Engineer: What surface does the binder cover on this target, an FMN-binding domain-containing protein from Bacteroidota?

Target: MKKRYSSIALLLLVATSSVATYSYLPDYLTKKMSRQLTKIFGKEMKYQEVAIGDSLAINHQIFEVKTNDTLSGYSMITRALGCQTGGCDKPNKDTISFEEFFFLTAFDKQKNIKKVRVLEYTSDHGYQIANKGWLKQFERDSTFEVGRNIDGISGATISVKSITKAVNEQIIILRDKH

Starting binder: MRKAIRKMTNKKLVKLSSELIDYIEDQGSLSPAAKELLKFLVDELKFREEYAPENKSIKEAIKRLEKAYKKYN

Analyst: It covers the target's N-terminal stretch, from R4 and Y5 along a helix bearing I8, L11 and L12. It also spans a patch around target I58, R79, L81, F98 and E100, and the neighboring loop from D94 to S97. All structures and outcomes here are computed by a model, and none is measured.

Engineer: The first step is R6→Y/K7→H/R48→W. Binder R6 and K7 form salt bridges with target E100, R48 hydrogen-bonds to target S97, and both arginines lie near target R79. What happens?

Analyst: The predicted effect is negative, and the model cannot place the binder reliably. Three aromatic rings may fit this charged patch poorly, but no single mutation can be blamed. The starting design remains the incumbent, the best so far, on which each step builds.

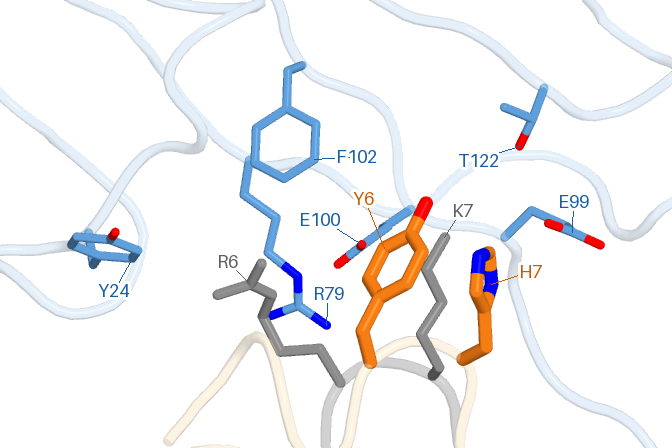
R6→Y/K7→H on the earlier pose near target R79 and E100, with old side chains gray, new ones orange and target residues blue. Dashes in these pictures mark polar contacts in a single prediction; the description keeps to bonds found in a majority of the models.

Engineer: What about L20→S/E44→K/N55→D? In the binder, L20 rests on target I8, E44 pairs with target R79, and N55 grazes the target loop around K93.

Analyst: This is computed to be unfavorable, with no dependable pose, so the incumbent stays. Serine probably gives up hydrophobic contact, while lysine would put a positive charge beside the target's arginine.

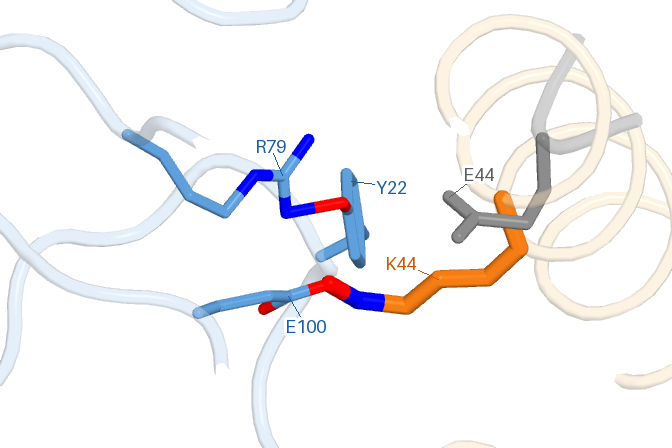
E44→K with target Y22, R79 and E100.

Engineer: Take L20→H/Y23→S/A33→Y. Binder L20 touches target I8, Y23 lies against target Y5, I8 and L12, and A33 meets target L12 and T16.

Analyst: Predicted affinity falls, the binding arrangement is again uncertain, and nothing is kept. Polar replacements at binder 20 and 23 may suit the greasy target helix badly, and tyrosine may be too large at 33.

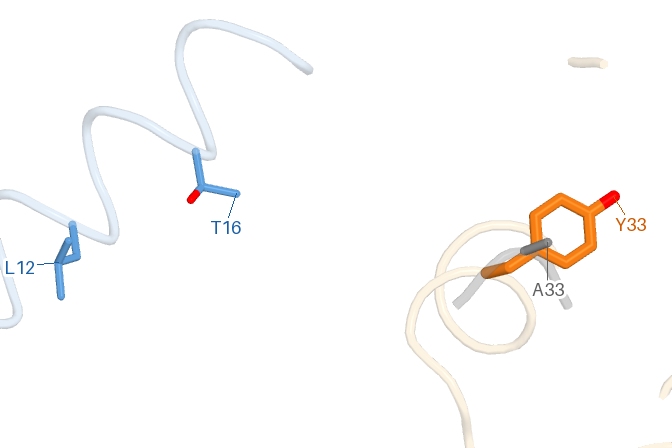
A33→Y with target L12 and T16.

Engineer: How does R6→N/D43→H fare? Binder R6 bridges to target E100 while pressing against target R79, and D43, in the third helix, contacts target I58.

Analyst: The modelled interface improves, making this the incumbent. Binder N6 still touches target R79 but loses the salt bridge, and H43 reaches both I58 and N59 on the target. Relief of repulsion between the arginines is a plausible reason, though the two mutations are not separated.

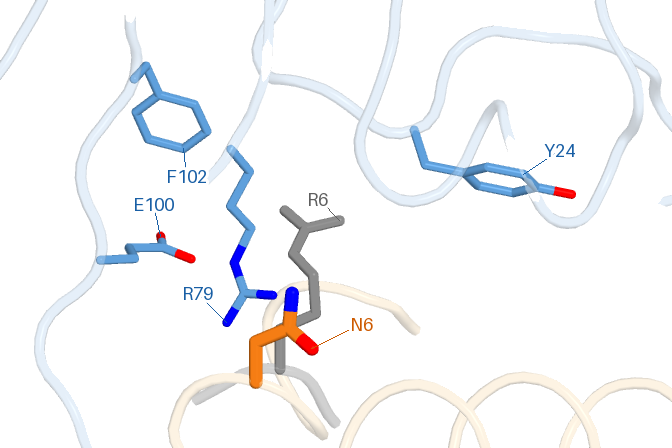
R6→N with target Y24, R79, E100 and F102.

Engineer: And Y23→I/D26→F in the second helix? Binder Y23 covers target Y5, I8 and L12, while D26 has a salt bridge to target R4 and a hydrogen bond to target Y5.

Analyst: That pair is predicted to be damaging and is dropped. The binder shifts, its I23 touches target L13 instead, and F26 finds no lasting partner. The broad tyrosine ring may help hold the helices in register.

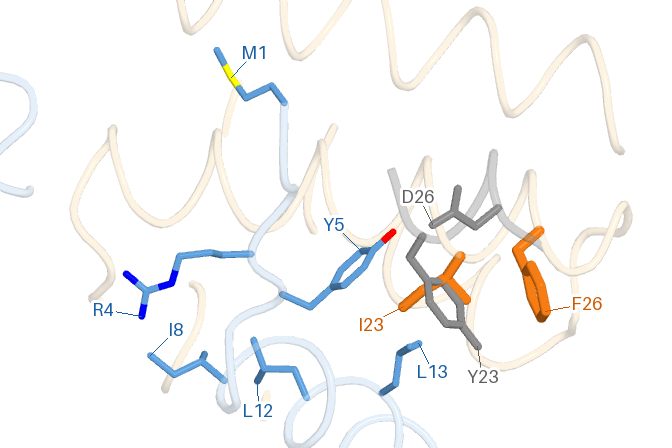
Y23→I/D26→F with target R4, Y5, I8, L12 and L13.

Engineer: Consider E19→V/A52→L. Binder E19 lies along target R4, Y5 and S7, hydrogen-bonding to the serine's side chain and backbone. Binder A52 touches target N92.

Analyst: Predicted affinity falls, so the incumbent holds. Binder V19 contacts only target I8, and L52 meets target F98. Valine's side chain cannot accept hydrogen bonds, and the new hydrophobic contacts apparently do not compensate.

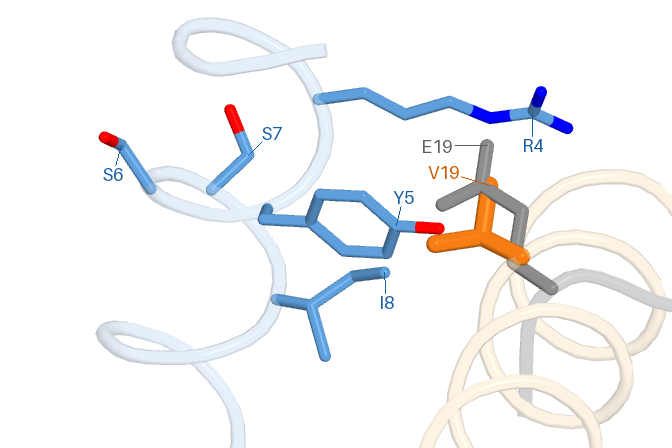
E19→V with target R4, Y5, S6, S7 and I8.

Engineer: What follows from H43→D/N55→H? Binder H43 sits on target I58 and N59, and loop residue N55 now hydrogen-bonds to target D94.

Analyst: The predicted effect is positive, and both are carried forward. Binder D43 retains only target I58, while H55 bonds to the backbone of target K93 and rests against K93 and I96. Histidine offers both a flat face and polar atoms, which may suit this loop, although the reversal at 43 could contribute.

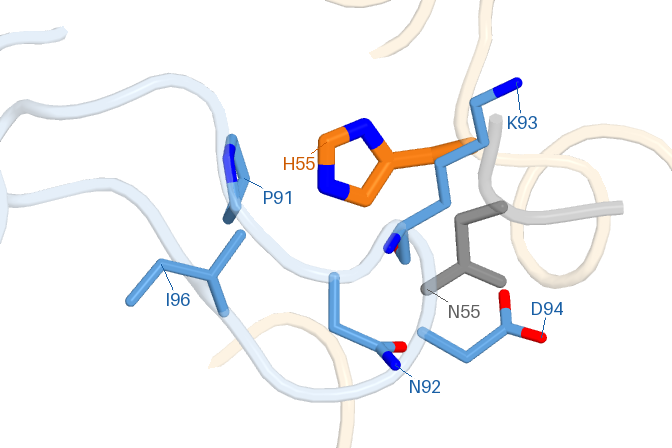
N55→H with target K93, D94 and I96.

Engineer: Next is M1→K/K3→F/D22→H. Binder M1 contacts target L11 and A15, K3 lies on target Y24, and D22 just brushes target R4 and Y5.

Analyst: The modelled interface deteriorates sharply, leaving no trustworthy pose, and the step is discarded. Lysine would bring charge to a hydrophobic spot, and histidine removes an acid near the target's R4. Either might matter, as might the phenylalanine.

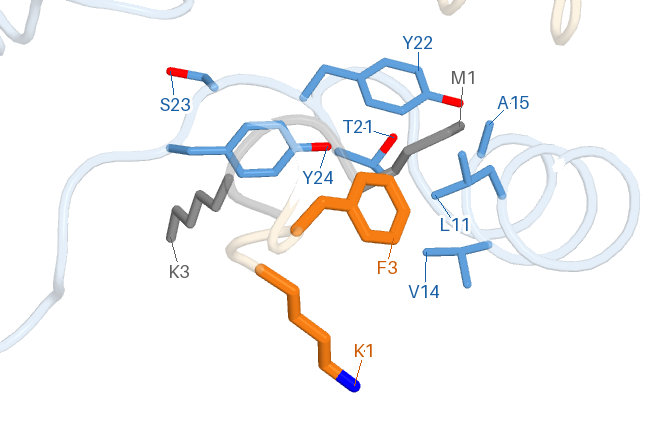
M1→K/K3→F with target L11, A15 and Y24.

Engineer: What of D26→Q/F47→M/E54→K? Binder D26 bonds to target R4 and Y5, F47 leans on target N59 and L81, and E54 has no regular partner.

Analyst: These are predicted to be tolerated, with about the same result, so the incumbent is unchanged. The pose moves, and binder M47 spans target N59, R79, A80 and L81, while Q26 and K54 stay unengaged. Flexible methionine seems an adequate substitute. The bonds from binder D26 are either dispensable or offset by new ones, such as binder R2 pairing with target E100.

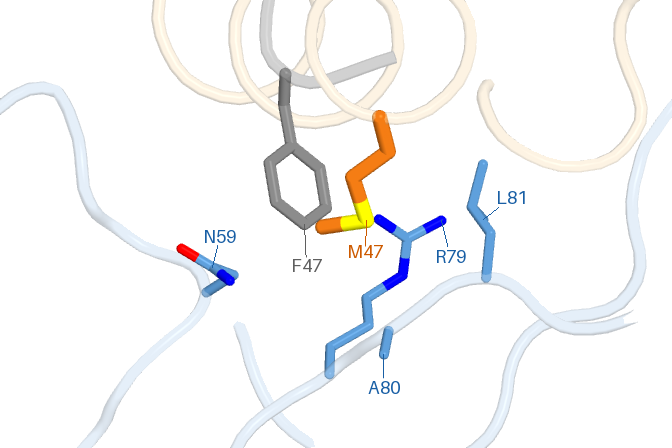
F47→M with target N59, R79, A80 and L81.

Engineer: Then A34→I/E44→L/Y51→F? Binder A34 hardly reaches target L12, E44 pairs with target R79, and Y51 sits among target L81, F98, S162 and K165.

Analyst: The combination is computed to be unfavorable and is set aside. In a shifted pose, binder I34 contacts target L12, L44 only skims target L81, and F51 meets target F98 and I158. Losing the salt bridge is a likely cost, consistent with the earlier lysine at 44, but the missing tyrosine hydroxyl may matter too.

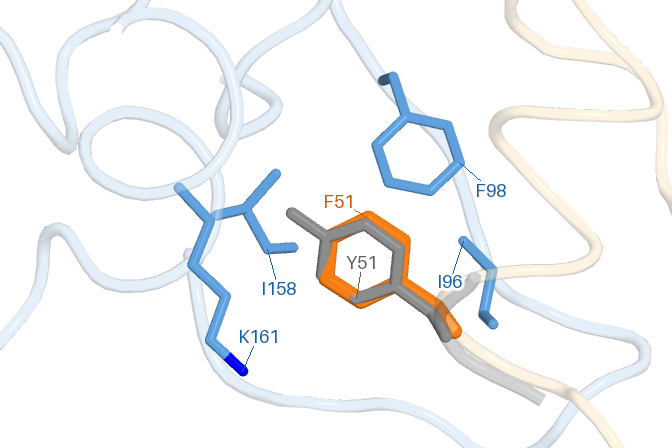
Y51→F, with the old binder laid onto the new pose, near target I96, F98, I158 and K161.

Engineer: How about K3→Q/N10→T/F40→V? Binder K3 touches target Y24. Binder N10 hydrogen-bonds with target I96 and S97 and rests on S97 and F98, while F40 makes no consistent contact.

Analyst: Predicted affinity rises, and this becomes the incumbent. Binder Q3 bonds to the backbone of target L25 and lies against P26. Binder T10 keeps the hydrogen bonds with less packing, and V40 stays out of contact. Glutamine's amide suits exposed backbone, which may explain the gain, though its effect is not isolated.

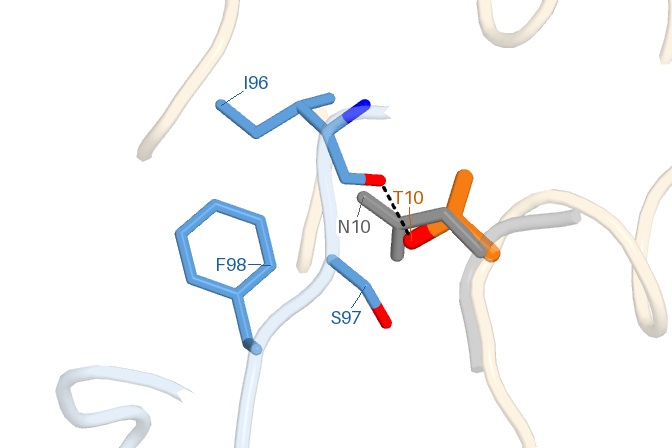
N10→T with target I96, S97 and F98.

Engineer: What does T9→M/A33→G/D43→H do? Binder T9 only grazes target S97, A33 now sits on target A15 and T16, and D43 touches target I58.

Analyst: It is predicted to be advantageous, so all three stay. Binder M9 settles against target S97, G33 makes only faint contact, and H43 keeps target I58. Binder T10 also gains a hydrogen bond to target S97 while losing one to I96. A closer fit around that serine may help. Position 43 has now changed in both directions in favorable steps, so no preference emerges there.

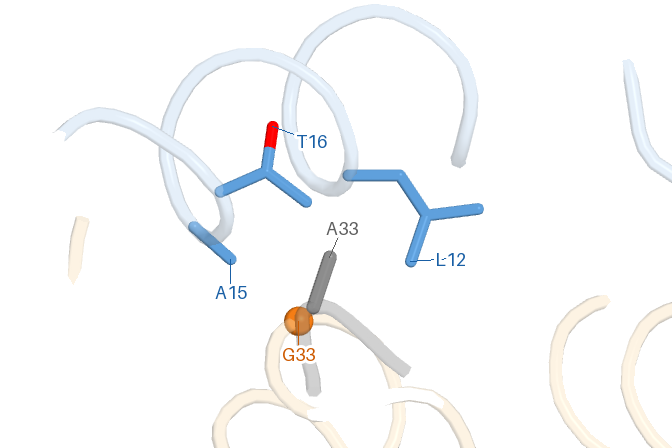
A33→G with target L12, A15 and T16.

Engineer: Now L16→T/E36→V/E49→L. Binder L16 lies against target S7, I8 and L11, and neither glutamate has a stable contact.

Analyst: The predicted effect is about neutral, and the incumbent stands. Binder T16 scarcely reaches those residues, V36 picks up target A15, and L49 remains free. Packing gained in one place may balance packing lost in another.

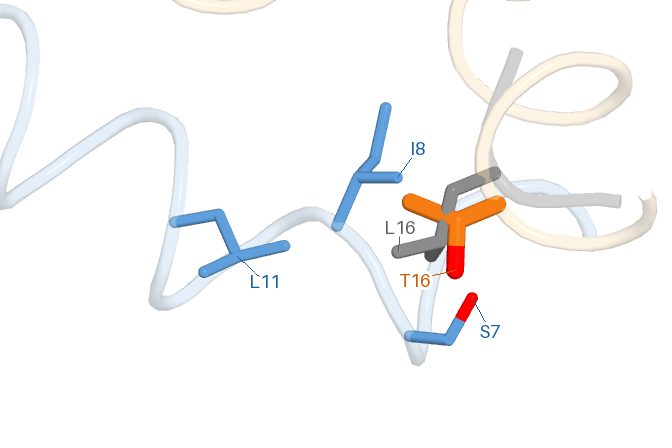
L16→T with target S7, I8 and L11.

Engineer: And E19→R/R48→Q? Binder E19 nestles against target R4, Y5, S7 and I8, with hydrogen bonds to S7 and the backbone of both S7 and I8. Binder R48 rests on target L81 and F98, near R79.

Analyst: Predicted affinity falls steeply, and neither is kept. The binder shifts, its R19 retains only contact with target I8, and Q48 still meets target L81 and F98. That points toward position 19. Backbone NH groups near the start of a helix favor an acceptor such as glutamate, whereas arginine is a donor and may also repel target R4.

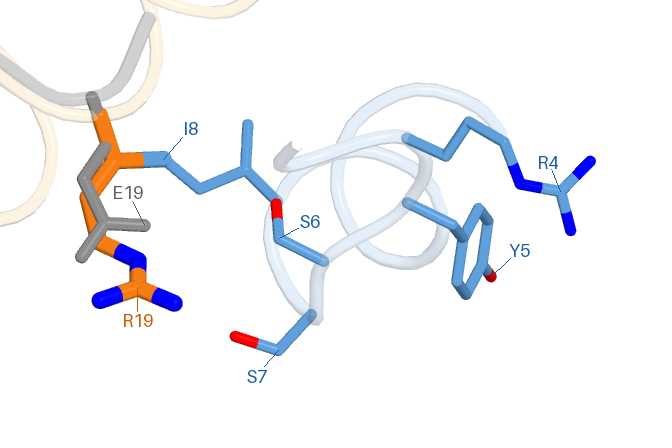
E19→R with target R4, Y5, S6, S7 and I8.

Engineer: What about E19→Y/D22→M/E50→N? Binder E19 has the same network, D22 touches target Y5 and forms a salt bridge with R4, and E50 pairs with target K165 near E169.

Analyst: This is computed to be strongly unfavorable, so the incumbent remains. Binder Y19 merely rests on target S7, and M22 and N50 lose steady contact. Removing these acids erases hydrogen bonds and salt bridges together, which probably accounts for the large drop.

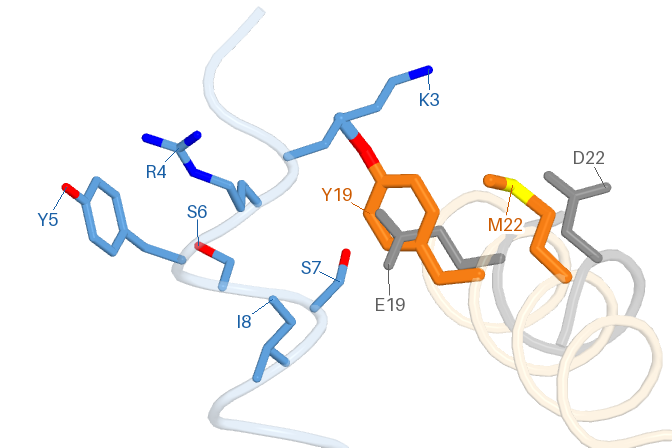
E19→Y/D22→M with target R4, Y5, S7 and I8.

Engineer: Which design comes out best overall?

Analyst: The one carrying K3→Q/R6→N/T9→M/N10→T/A33→G/F40→V/D43→H/N55→H. Its modelled interface is confident and far better than the starting one.

Final binder: MRQAINKMMTKKLVKLSSELIDYIEDQGSLSPGAKELLKVLVHELKFREEYAPEHKSIKEAIKRLEKAYKKYN

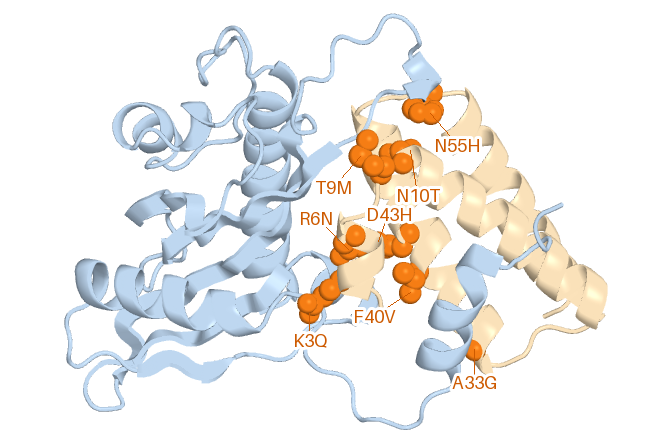
The final complex, with the target pale blue, the binder pale orange and side chains that differ from the start as orange spheres.

Engineer: So what does this target want from a binder?

Analyst: The predictions favor glutamate at binder 19, accepting hydrogen bonds from target S7 and I8. Every step replacing it is unfavorable, though each includes other mutations. They also favor keeping binder D22 near target R4 and E44 opposite target R79.

Binder L20, Y23 and L37 supply hydrophobic cover for the target helix around I8 and L12, while F47 and Y51 cover the patch around target L81. The favored combinations put neutral polar residues at binder 3, 6 and 10, and histidine at 55 against the target's K93 to I96 loop. Binder 16, 26 and 47 allow some variation, and 43 takes either aspartate or histidine.

The predictions argue against positive charge at binder 19 or 44, polar replacements at 20, and trading charged partners for hydrophobic bulk.